User: The target is a Streptomyces tetratricopeptide repeat protein: MEWFERARAAEETHDWDTAIDLLDRARDGDRGALYVLVRLLCETGRSEEARRAVLSIAPDDTYAHHILEPHRPPPLGTT

The starting antibody Fv, numbered sequentially along each chain, is: VH: QVQLKESGPGILQPSQTLSLTCSFSGFSSPYDNPVMSWIRQPSGKGLEWLAHIFLDDVAYYNPSLKSRLKISKDTSNNQVFLKITSVDTADTATYYCVQDHEDYWGQGTSVTVSS VL: DIVLTQSPGSLAVSLGQRATISCRASESVDEYGRSFMHWYQQKPGQPPKLLIYRASTRASGIPDRFSGSGSRTDFTLTINPVEADDVATYYCQQIDPRGTTFGAGTKLEIK

Folding the sequences together gives this model.
Amino acid sequence: MEWFERARAAEETHDWDTAIDLLDRARDGDRGALYVLVRLLCETGRSEEARRAVLSIAPDDTYAHHILEPHRPPPLGTT
Amino acid sequence: QVQLKESGPGILQPSQTLSLTCSFSGFSSPYDNPVMSWIRQPSGKGLEWLAHIFLDDVAYYNPSLKSRLKISKDTSNNQVFLKITSVDTADTATYYCVQDHEDYWGQGTSVTVSS
Amino acid sequence: DIVLTQSPGSLAVSLGQRATISCRASESVDEYGRSFMHWYQQKPGQPPKLLIYRASTRASGIPDRFSGSGSRTDFTLTINPVEADDVATYYCQQIDPRGTTFGAGTKLEIK
């Protein structure tokens, strides 16, 4: 579980090399890596990348979608 | 191997508070069970979702029952709890603890609110 | 709040025939091109068992005679051919991070 502590440090420092490692692990089925990656991307203004990762890797994961909810894009045609 | 076990009072009287505990084991990390739910089923009737709680402690409730429901968890002891206040006979049911992502269900605990 | 209406409430089907169970949602359950609708099977005295997730994907170990279809508000579970082991009650479930709901159930019997 060392990745959990590394991911927490990456969130605090915006270490994108660690984010790439999280993506690779999430693609291999590590759901913990997915959740940390999604939170990291959302908190750093990359919520569209987070959404694509969830839909590609684990589209029916309710917790991943919960993390995405505050970062929904505005509906088209409202601006 | 993952196991979920519900426990509760069995029988209680109207107006009392129902307290349920789900004890779980077999998860290797907290990220293996990011959502825990309570679902009930009166005898011979359908399934009713009551609440779920996420890993980050955010909880959501069945809107028709929300004022009477409280879900909480103790991650250090691998437990999830549900309280239902002011019970009546309509709360008589089998109560299930569920981990949604992998479709793990407990065997259920029977609760009877005697009139 | 999304209401799921299952029909019929019960049905009796001969062995080897097709059973069709409907679930209608009061509003769309689709998000980002995916339908967040699951189907469960429940036999007497047992907890429910997941059959179909995301409207049409079979869960692990579920035989091909179970299939799901539909999108947005109209969903169908099909059992073809029906076998004796399929006597059960079937539930649809809408999934959302902010809440979830079940249909009232459809009881399948062999006639």

Model: All structures and binding effects here are predictions, so experiments might show something different.

User: What does the first trial, heavy-chain p.Phe54Thr with p.Tyr60Gln, do?

Model: Phe54 rests against target Thr62, Tyr63 and His66, while Tyr60 grazes His66. The pair is expected to reduce affinity sharply, and no reliable pose emerges. Lost aromatic packing is a plausible cause. The starting design remains the template, the best so far.

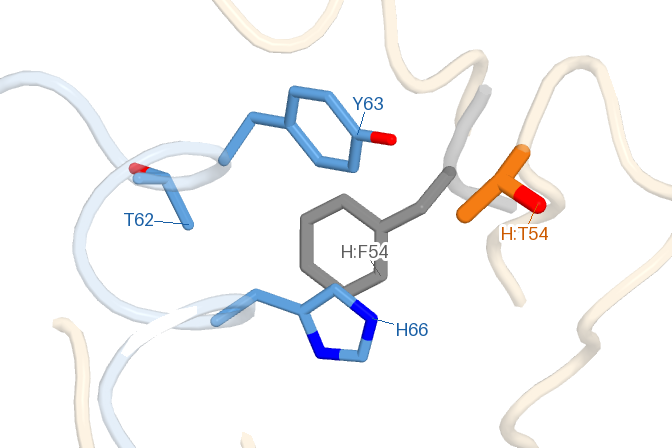
Heavy-chain p.Phe54Thr is overlaid on the template pose by target Thr62, Tyr63 and His66, with the old side chain gray, the new orange and target residues blue. Throughout, dashed lines are the polar contacts of just the one model drawn; only those that persist from model to model count as bonds in the text.

User: And heavy-chain p.Tyr60Leu alone?

Model: Although Tyr60 only brushes target His66, this swap is expected to reduce affinity. The pose is uncertain, and so faint a contact does not explain the loss.

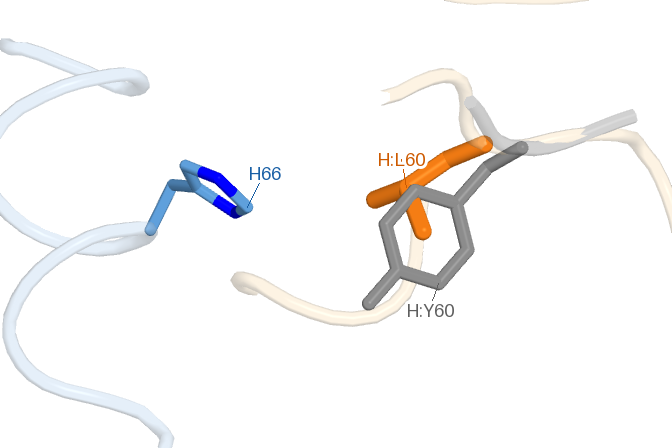
Heavy-chain p.Tyr60Leu appears with target His66.

User: What about heavy-chain p.Tyr31Thr, p.Phe54Tyr and p.Asp56Glu?

Model: Tyr31 lies against target Gly32 and Tyr35, Phe54 covers target Thr62, Tyr63 and His66, and Asp56 touches Tyr63 and hydrogen-bonds to His66. A large reduction in affinity is expected, with no dependable pose. The added hydroxyl and longer acid may crowd CDR-H2, but no swap is isolated.

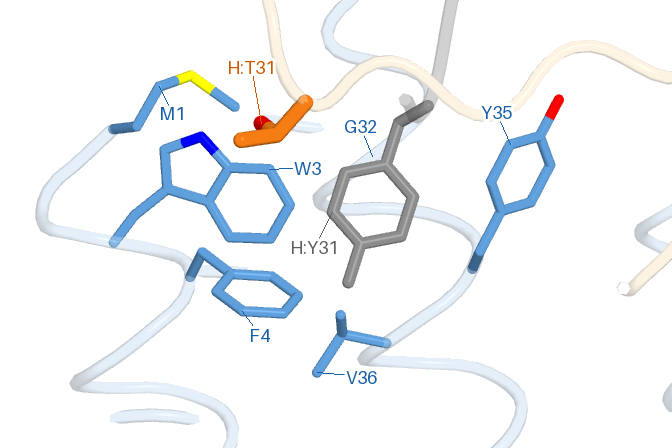
Heavy-chain p.Tyr31Thr is overlaid on the template pose near target Trp3, Gly32 and Tyr35.

User: How does heavy-chain p.Pro34Ala fare?

Model: Pro34, in CDR-H1, touches target Tyr35 and Tyr63. Alanine is expected to enhance affinity and enters the template. It keeps both contacts, and heavy-chain His101 gains a hydrogen bond to target Tyr35. Removing the rigid ring may let the loops settle around these tyrosines.

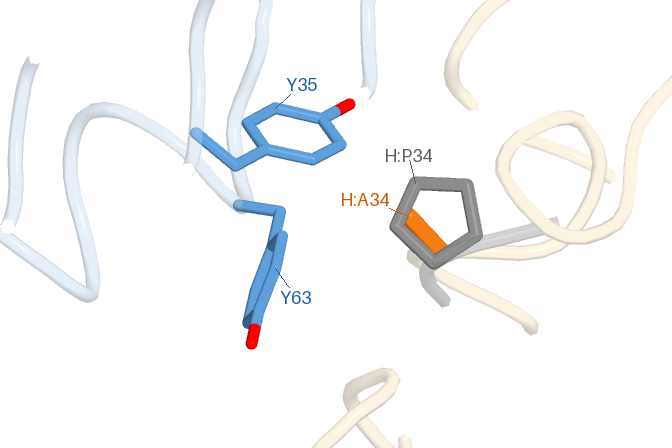
Heavy-chain p.Pro34Ala sits beside target Tyr35 and Tyr63.

User: What happens with heavy-chain p.Val35Glu?

Model: Valine contacts target Thr62 and Tyr63 in the template. Glutamate is expected to reduce affinity greatly. The binder cannot be placed reliably, perhaps because burying a charge there is costly.

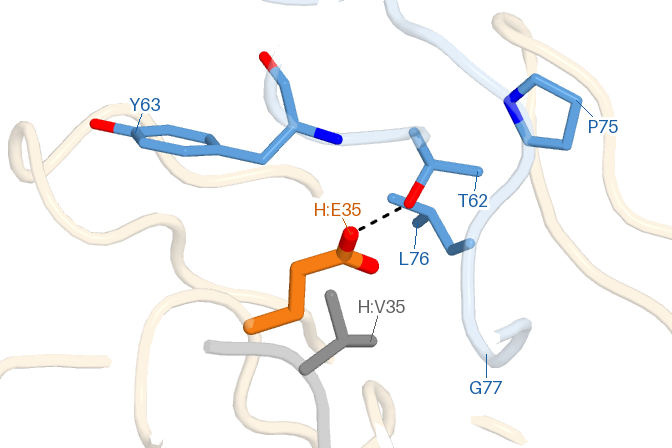
Heavy-chain p.Val35Glu is drawn with target Thr62 and Tyr63.

User: Suppose heavy-chain p.Leu55Gly and p.Tyr60His accompany light-chain p.Pro97Arg?

Model: Leu55 meets target Tyr63, Tyr60 skims target His66, and Pro97 leans on target His65 and His66. Together the swaps are expected to reduce affinity. Arg97 keeps His66 and forms a salt bridge with target Glu69 but leaves His65, Gly55 hardly reaches Tyr63, and His60 has no lasting contact. Light-chain Tyr32 also loses its hydrogen bond to target Arg51. These losses seem to outweigh the bridge and some new packing elsewhere.

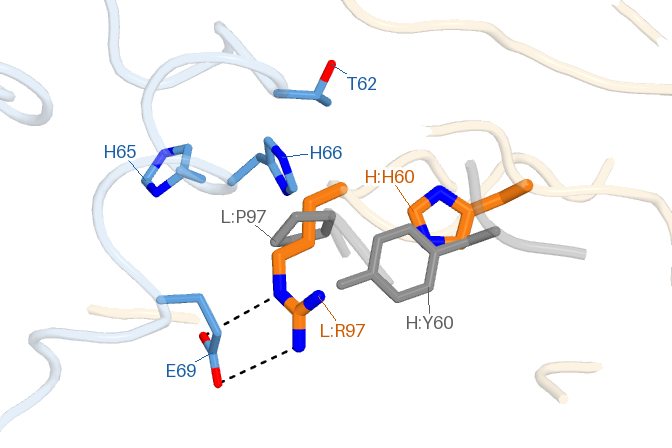
Light-chain p.Pro97Arg and heavy-chain p.Tyr60His appear with target His65, His66 and Glu69.

User: What of heavy-chain p.Phe54Glu, p.Asp56Glu and p.His101Tyr?

Model: Phe54 and Asp56 both engage target Tyr63 and His66, with Asp56 now also pairing with target Arg39. His101 hydrogen-bonds to target Tyr35 and Asp61. This trial is expected to reduce affinity severely and yields no trustworthy pose. Trading a packed ring for a charge is one likely contributor.

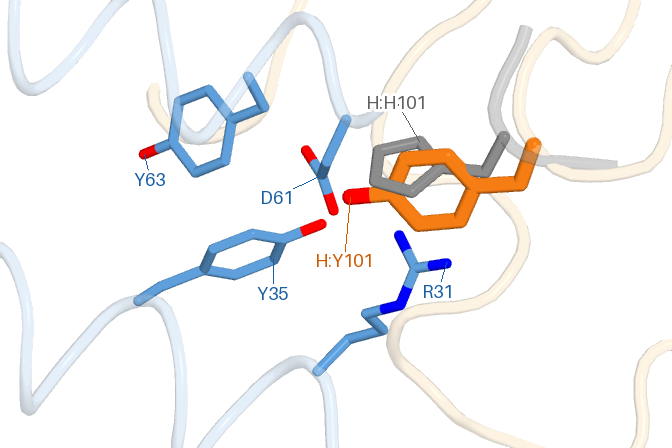
Heavy-chain p.His101Tyr is overlaid on the template pose near target Tyr35 and Asp61.

User: And heavy-chain p.Phe54Leu by itself?

Model: The ring spans target Thr62, Tyr63 and His66. With leucine, a steep reduction in affinity is expected, and the pose is unresolved. This lone swap suggests that hydrophobicity is insufficient without phenylalanine's broad, flat shape.

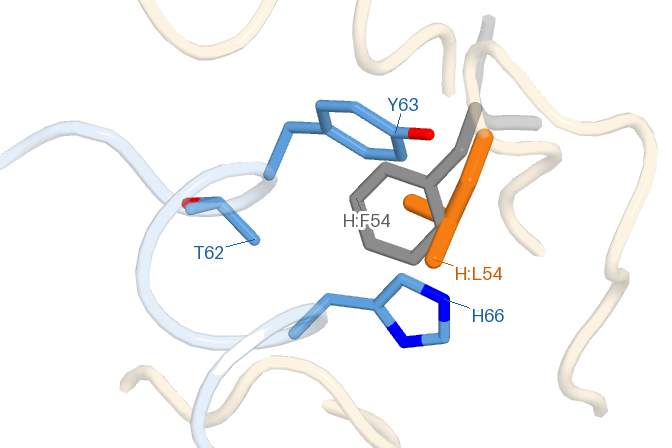
Heavy-chain p.Phe54Leu is shown with target Thr62, Tyr63 and His66.

User: How about heavy-chain p.Phe54Ile and p.Val58Ser with light-chain p.Arg98His?

Model: Phe54 and Val58 share target His66, and Arg98 forms a salt bridge with target Glu69. The combination is expected to reduce affinity greatly, leaving no credible pose. Losing the ring could be enough, though the other swaps may add to it.

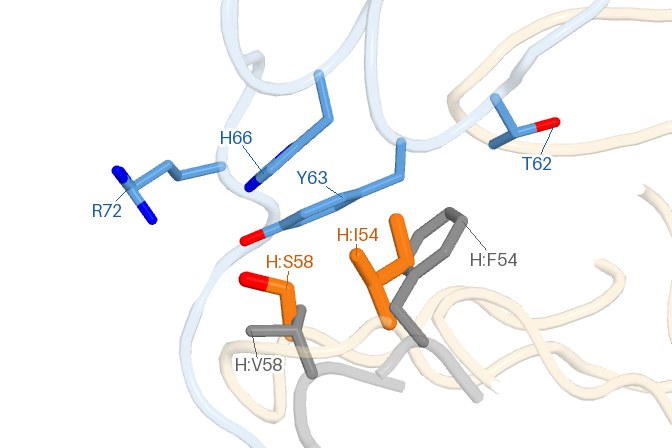
Heavy-chain p.Phe54Ile and p.Val58Ser appear with target Thr62, Tyr63 and His66.

User: What do heavy-chain p.Ala34Trp and p.Asp56Tyr do?

Model: Ala34 nestles against target Tyr35 and Tyr63, while Asp56 bonds to target Arg39 and His66. Greatly reduced affinity is expected. No firm pose is available, but tryptophan may be too bulky, and tyrosine cannot supply the salt bridge.

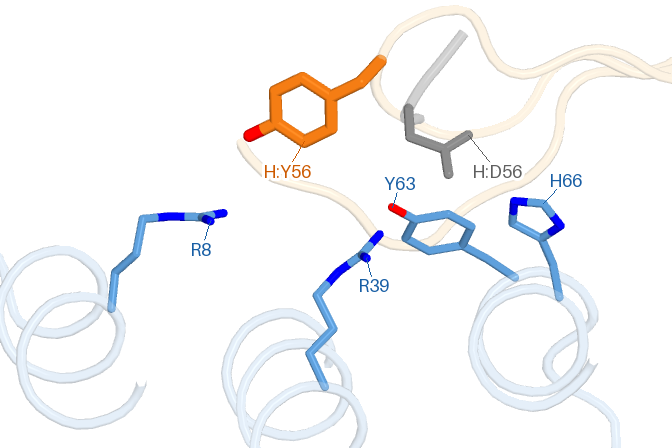
Heavy-chain p.Asp56Tyr is overlaid on the template pose near target Arg39, Tyr63 and His66.

User: And heavy-chain p.His101Gln with light-chain p.Ser35Tyr?

Model: His101, in CDR-H3, bonds to target Tyr35 and Asp61, whereas Ser35, in CDR-L1, has no stable partner. The pair is expected to enhance affinity, and both join the template. Gln101 keeps the hydrogen bond to target Tyr35, and the new light-chain tyrosine lies against target Leu55 and Pro59. Light-chain His38 and Ile95 gain contacts, although light-chain Glu31 loses its salt bridge to target Arg72. Covering the nonpolar patch plausibly helps, but the swaps' effects cannot be separated.

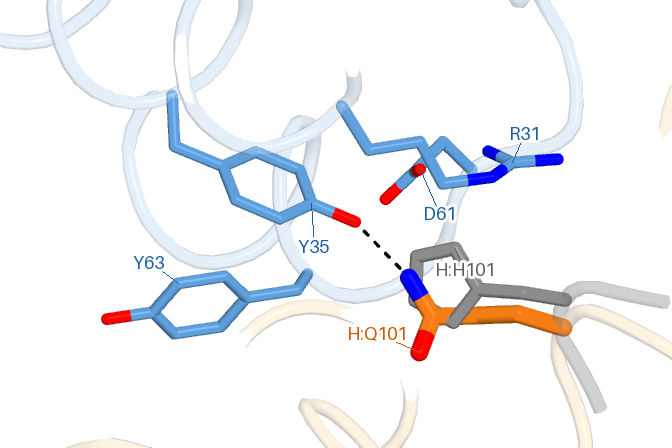
Heavy-chain p.His101Gln is drawn with target Tyr35 and Asp61.

User: What follows from heavy-chain p.Tyr31Thr and p.Glu102Arg with light-chain p.Asp96Leu?

Model: Tyr31 touches target Trp3, Gly32 and Tyr35, while Glu102 grazes target Arg31 and Asp96 grazes target Thr62. These swaps are expected to enhance affinity, so the template takes all three. Thr31 retains Gly32 and Tyr35, Arg102 has no persistent contact, and Leu96 still only skims Thr62. Heavy-chain Asp56 regains its salt bridge to target Arg39 and its contact with target Tyr63. Shedding two poorly paired acids may help, though the direct contacts explain little.

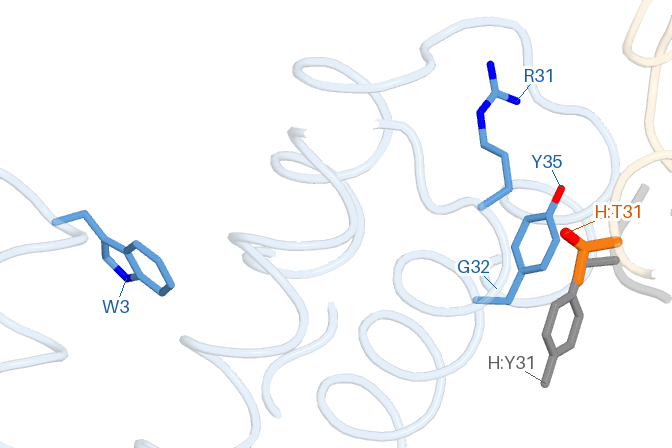
Heavy-chain p.Tyr31Thr appears with target Trp3, Gly32 and Tyr35.

User: What about heavy-chain p.Thr31Tyr with light-chain p.Gly33Leu?

Model: Thr31 rests on target Gly32 and Tyr35, and Gly33 makes no regular contact. Affinity is expected to stay about the same, so the template stands. Tyr31 touches the same pair, Leu33 finds no partner, and light-chain Arg98 bridges to target Glu69. A ring at heavy-chain position 31 appears optional.

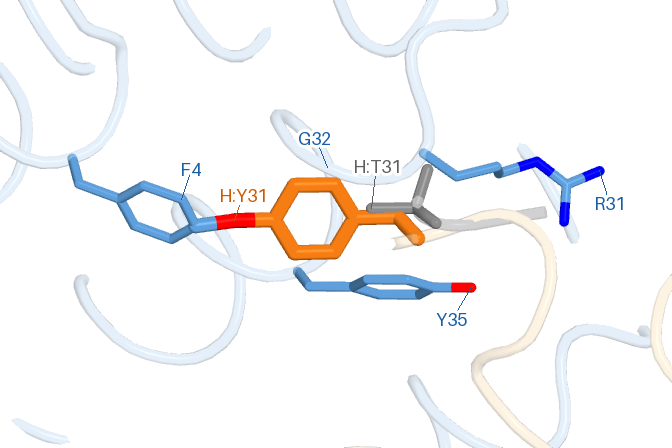
Heavy-chain p.Thr31Tyr sits by target Gly32 and Tyr35.

User: And heavy-chain p.Thr31Asp with light-chain p.Tyr32Asn?

Model: Thr31 meets target Gly32 and Tyr35, and light-chain Tyr32 covers target Leu55. Here reduced affinity is expected. The pose moves, with Asp31 keeping both contacts but Asn32 scarcely reaching Leu55. A short polar side chain probably covers leucine poorly, though the new charge may also matter.

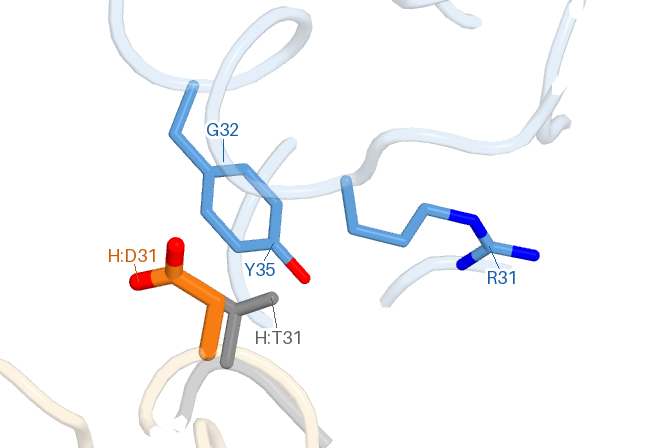
Heavy-chain p.Thr31Asp is shown with target Arg31, Gly32 and Tyr35.

User: How does heavy-chain p.Phe54His fare?

Model: Phe54 still lies across target Thr62, Tyr63 and His66. Histidine is expected to reduce affinity sharply. It keeps Tyr63 and His66 but loses Thr62, suggesting that a smaller, more polar ring fills this site poorly.

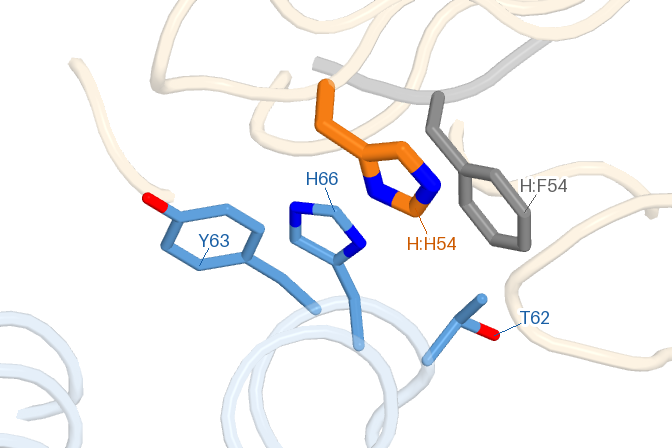
Heavy-chain p.Phe54His appears with target Thr62, Tyr63 and His66.

User: What about heavy-chain p.Thr31Pro with light-chain p.Arg54Gln?

Model: Thr31 contacts target Gly32 and Tyr35, and Arg54, in CDR-L2, leans on target Asp60. The pair is expected to reduce affinity. The binder shifts, Pro31 touches target Arg31 instead, and Gln54 hydrogen-bonds to Asp60. Proline may distort CDR-H1, or removing a positive charge beside Asp60 may be costly.

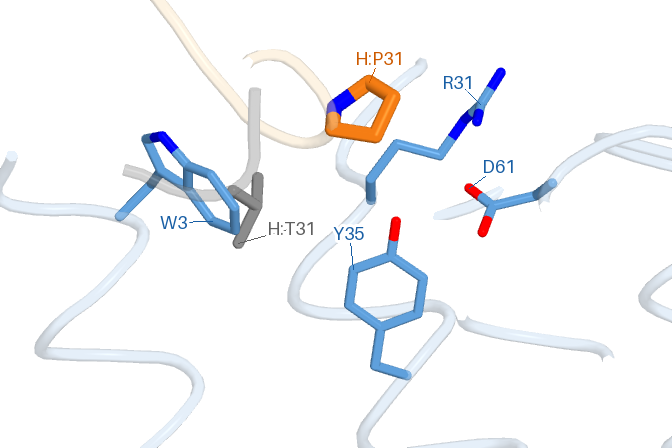
Heavy-chain p.Thr31Pro is shown near target Arg31 and Tyr35, with the template overlaid on the new pose.

User: Which design is best overall?

Model: It is the template from trial 12: VH: QVQLKESGPGILQPSQTLSLTCSFSGFSSPTDNAVMSWIRQPSGKGLEWLAHIFLDDVAYYNPSLKSRLKISKDTSNNQVFLKITSVDTADTATYYCVQDQRDYWGQGTSVTVSS VL: DIVLTQSPGSLAVSLGQRATISCRASESVDEYGRYFMHWYQQKPGQPPKLLIYRASTRASGIPDRFSGSGSRTDFTLTINPVEADDVATYYCQQILPRGTTFGAGTKLEIK

It carries heavy-chain p.Tyr31Thr, p.Pro34Ala, p.His101Gln and p.Glu102Arg with light-chain p.Ser35Tyr and p.Asp96Leu. Together they are expected to enhance affinity greatly over the start, with moderate confidence in the modelled interface.

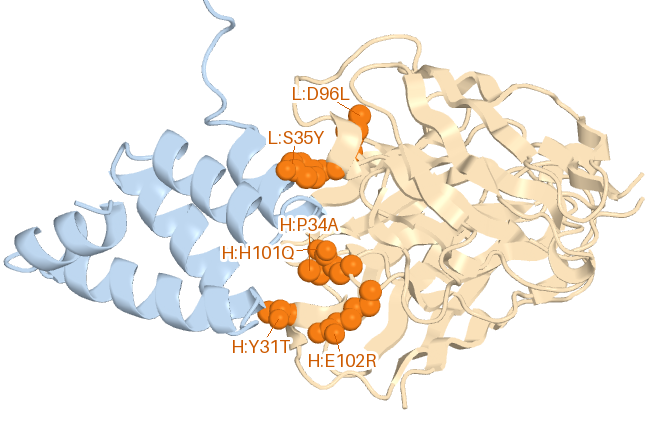
The whole complex shows the target in pale blue and the binder in pale orange, with changed side chains as orange spheres.

User: What does this target want from a binder?

Model: The predictions favor a core built around target Thr62, Tyr63 and His66. Heavy-chain Phe54 supplies a flat nonpolar ring, flanked by Leu55 and Val58, while heavy-chain Asp56 offers a short acid to target Arg39 and His66. Near target Tyr35, they favor a small residue at heavy-chain 34, a hydrogen-bonding one at 101, and threonine or tyrosine at 31. In the favored light chain, Tyr32 and Tyr35 cover the target's Leu55 and Pro59 patch, and Pro97 rests on target His65 and His66.

Single swaps argue against replacing heavy-chain Phe54, or placing glutamate at heavy-chain 35 or leucine at 60. Combined swaps argue, less certainly, against bulk at heavy-chain 34, changes to heavy-chain Asp56, and giving up packing for a new salt bridge.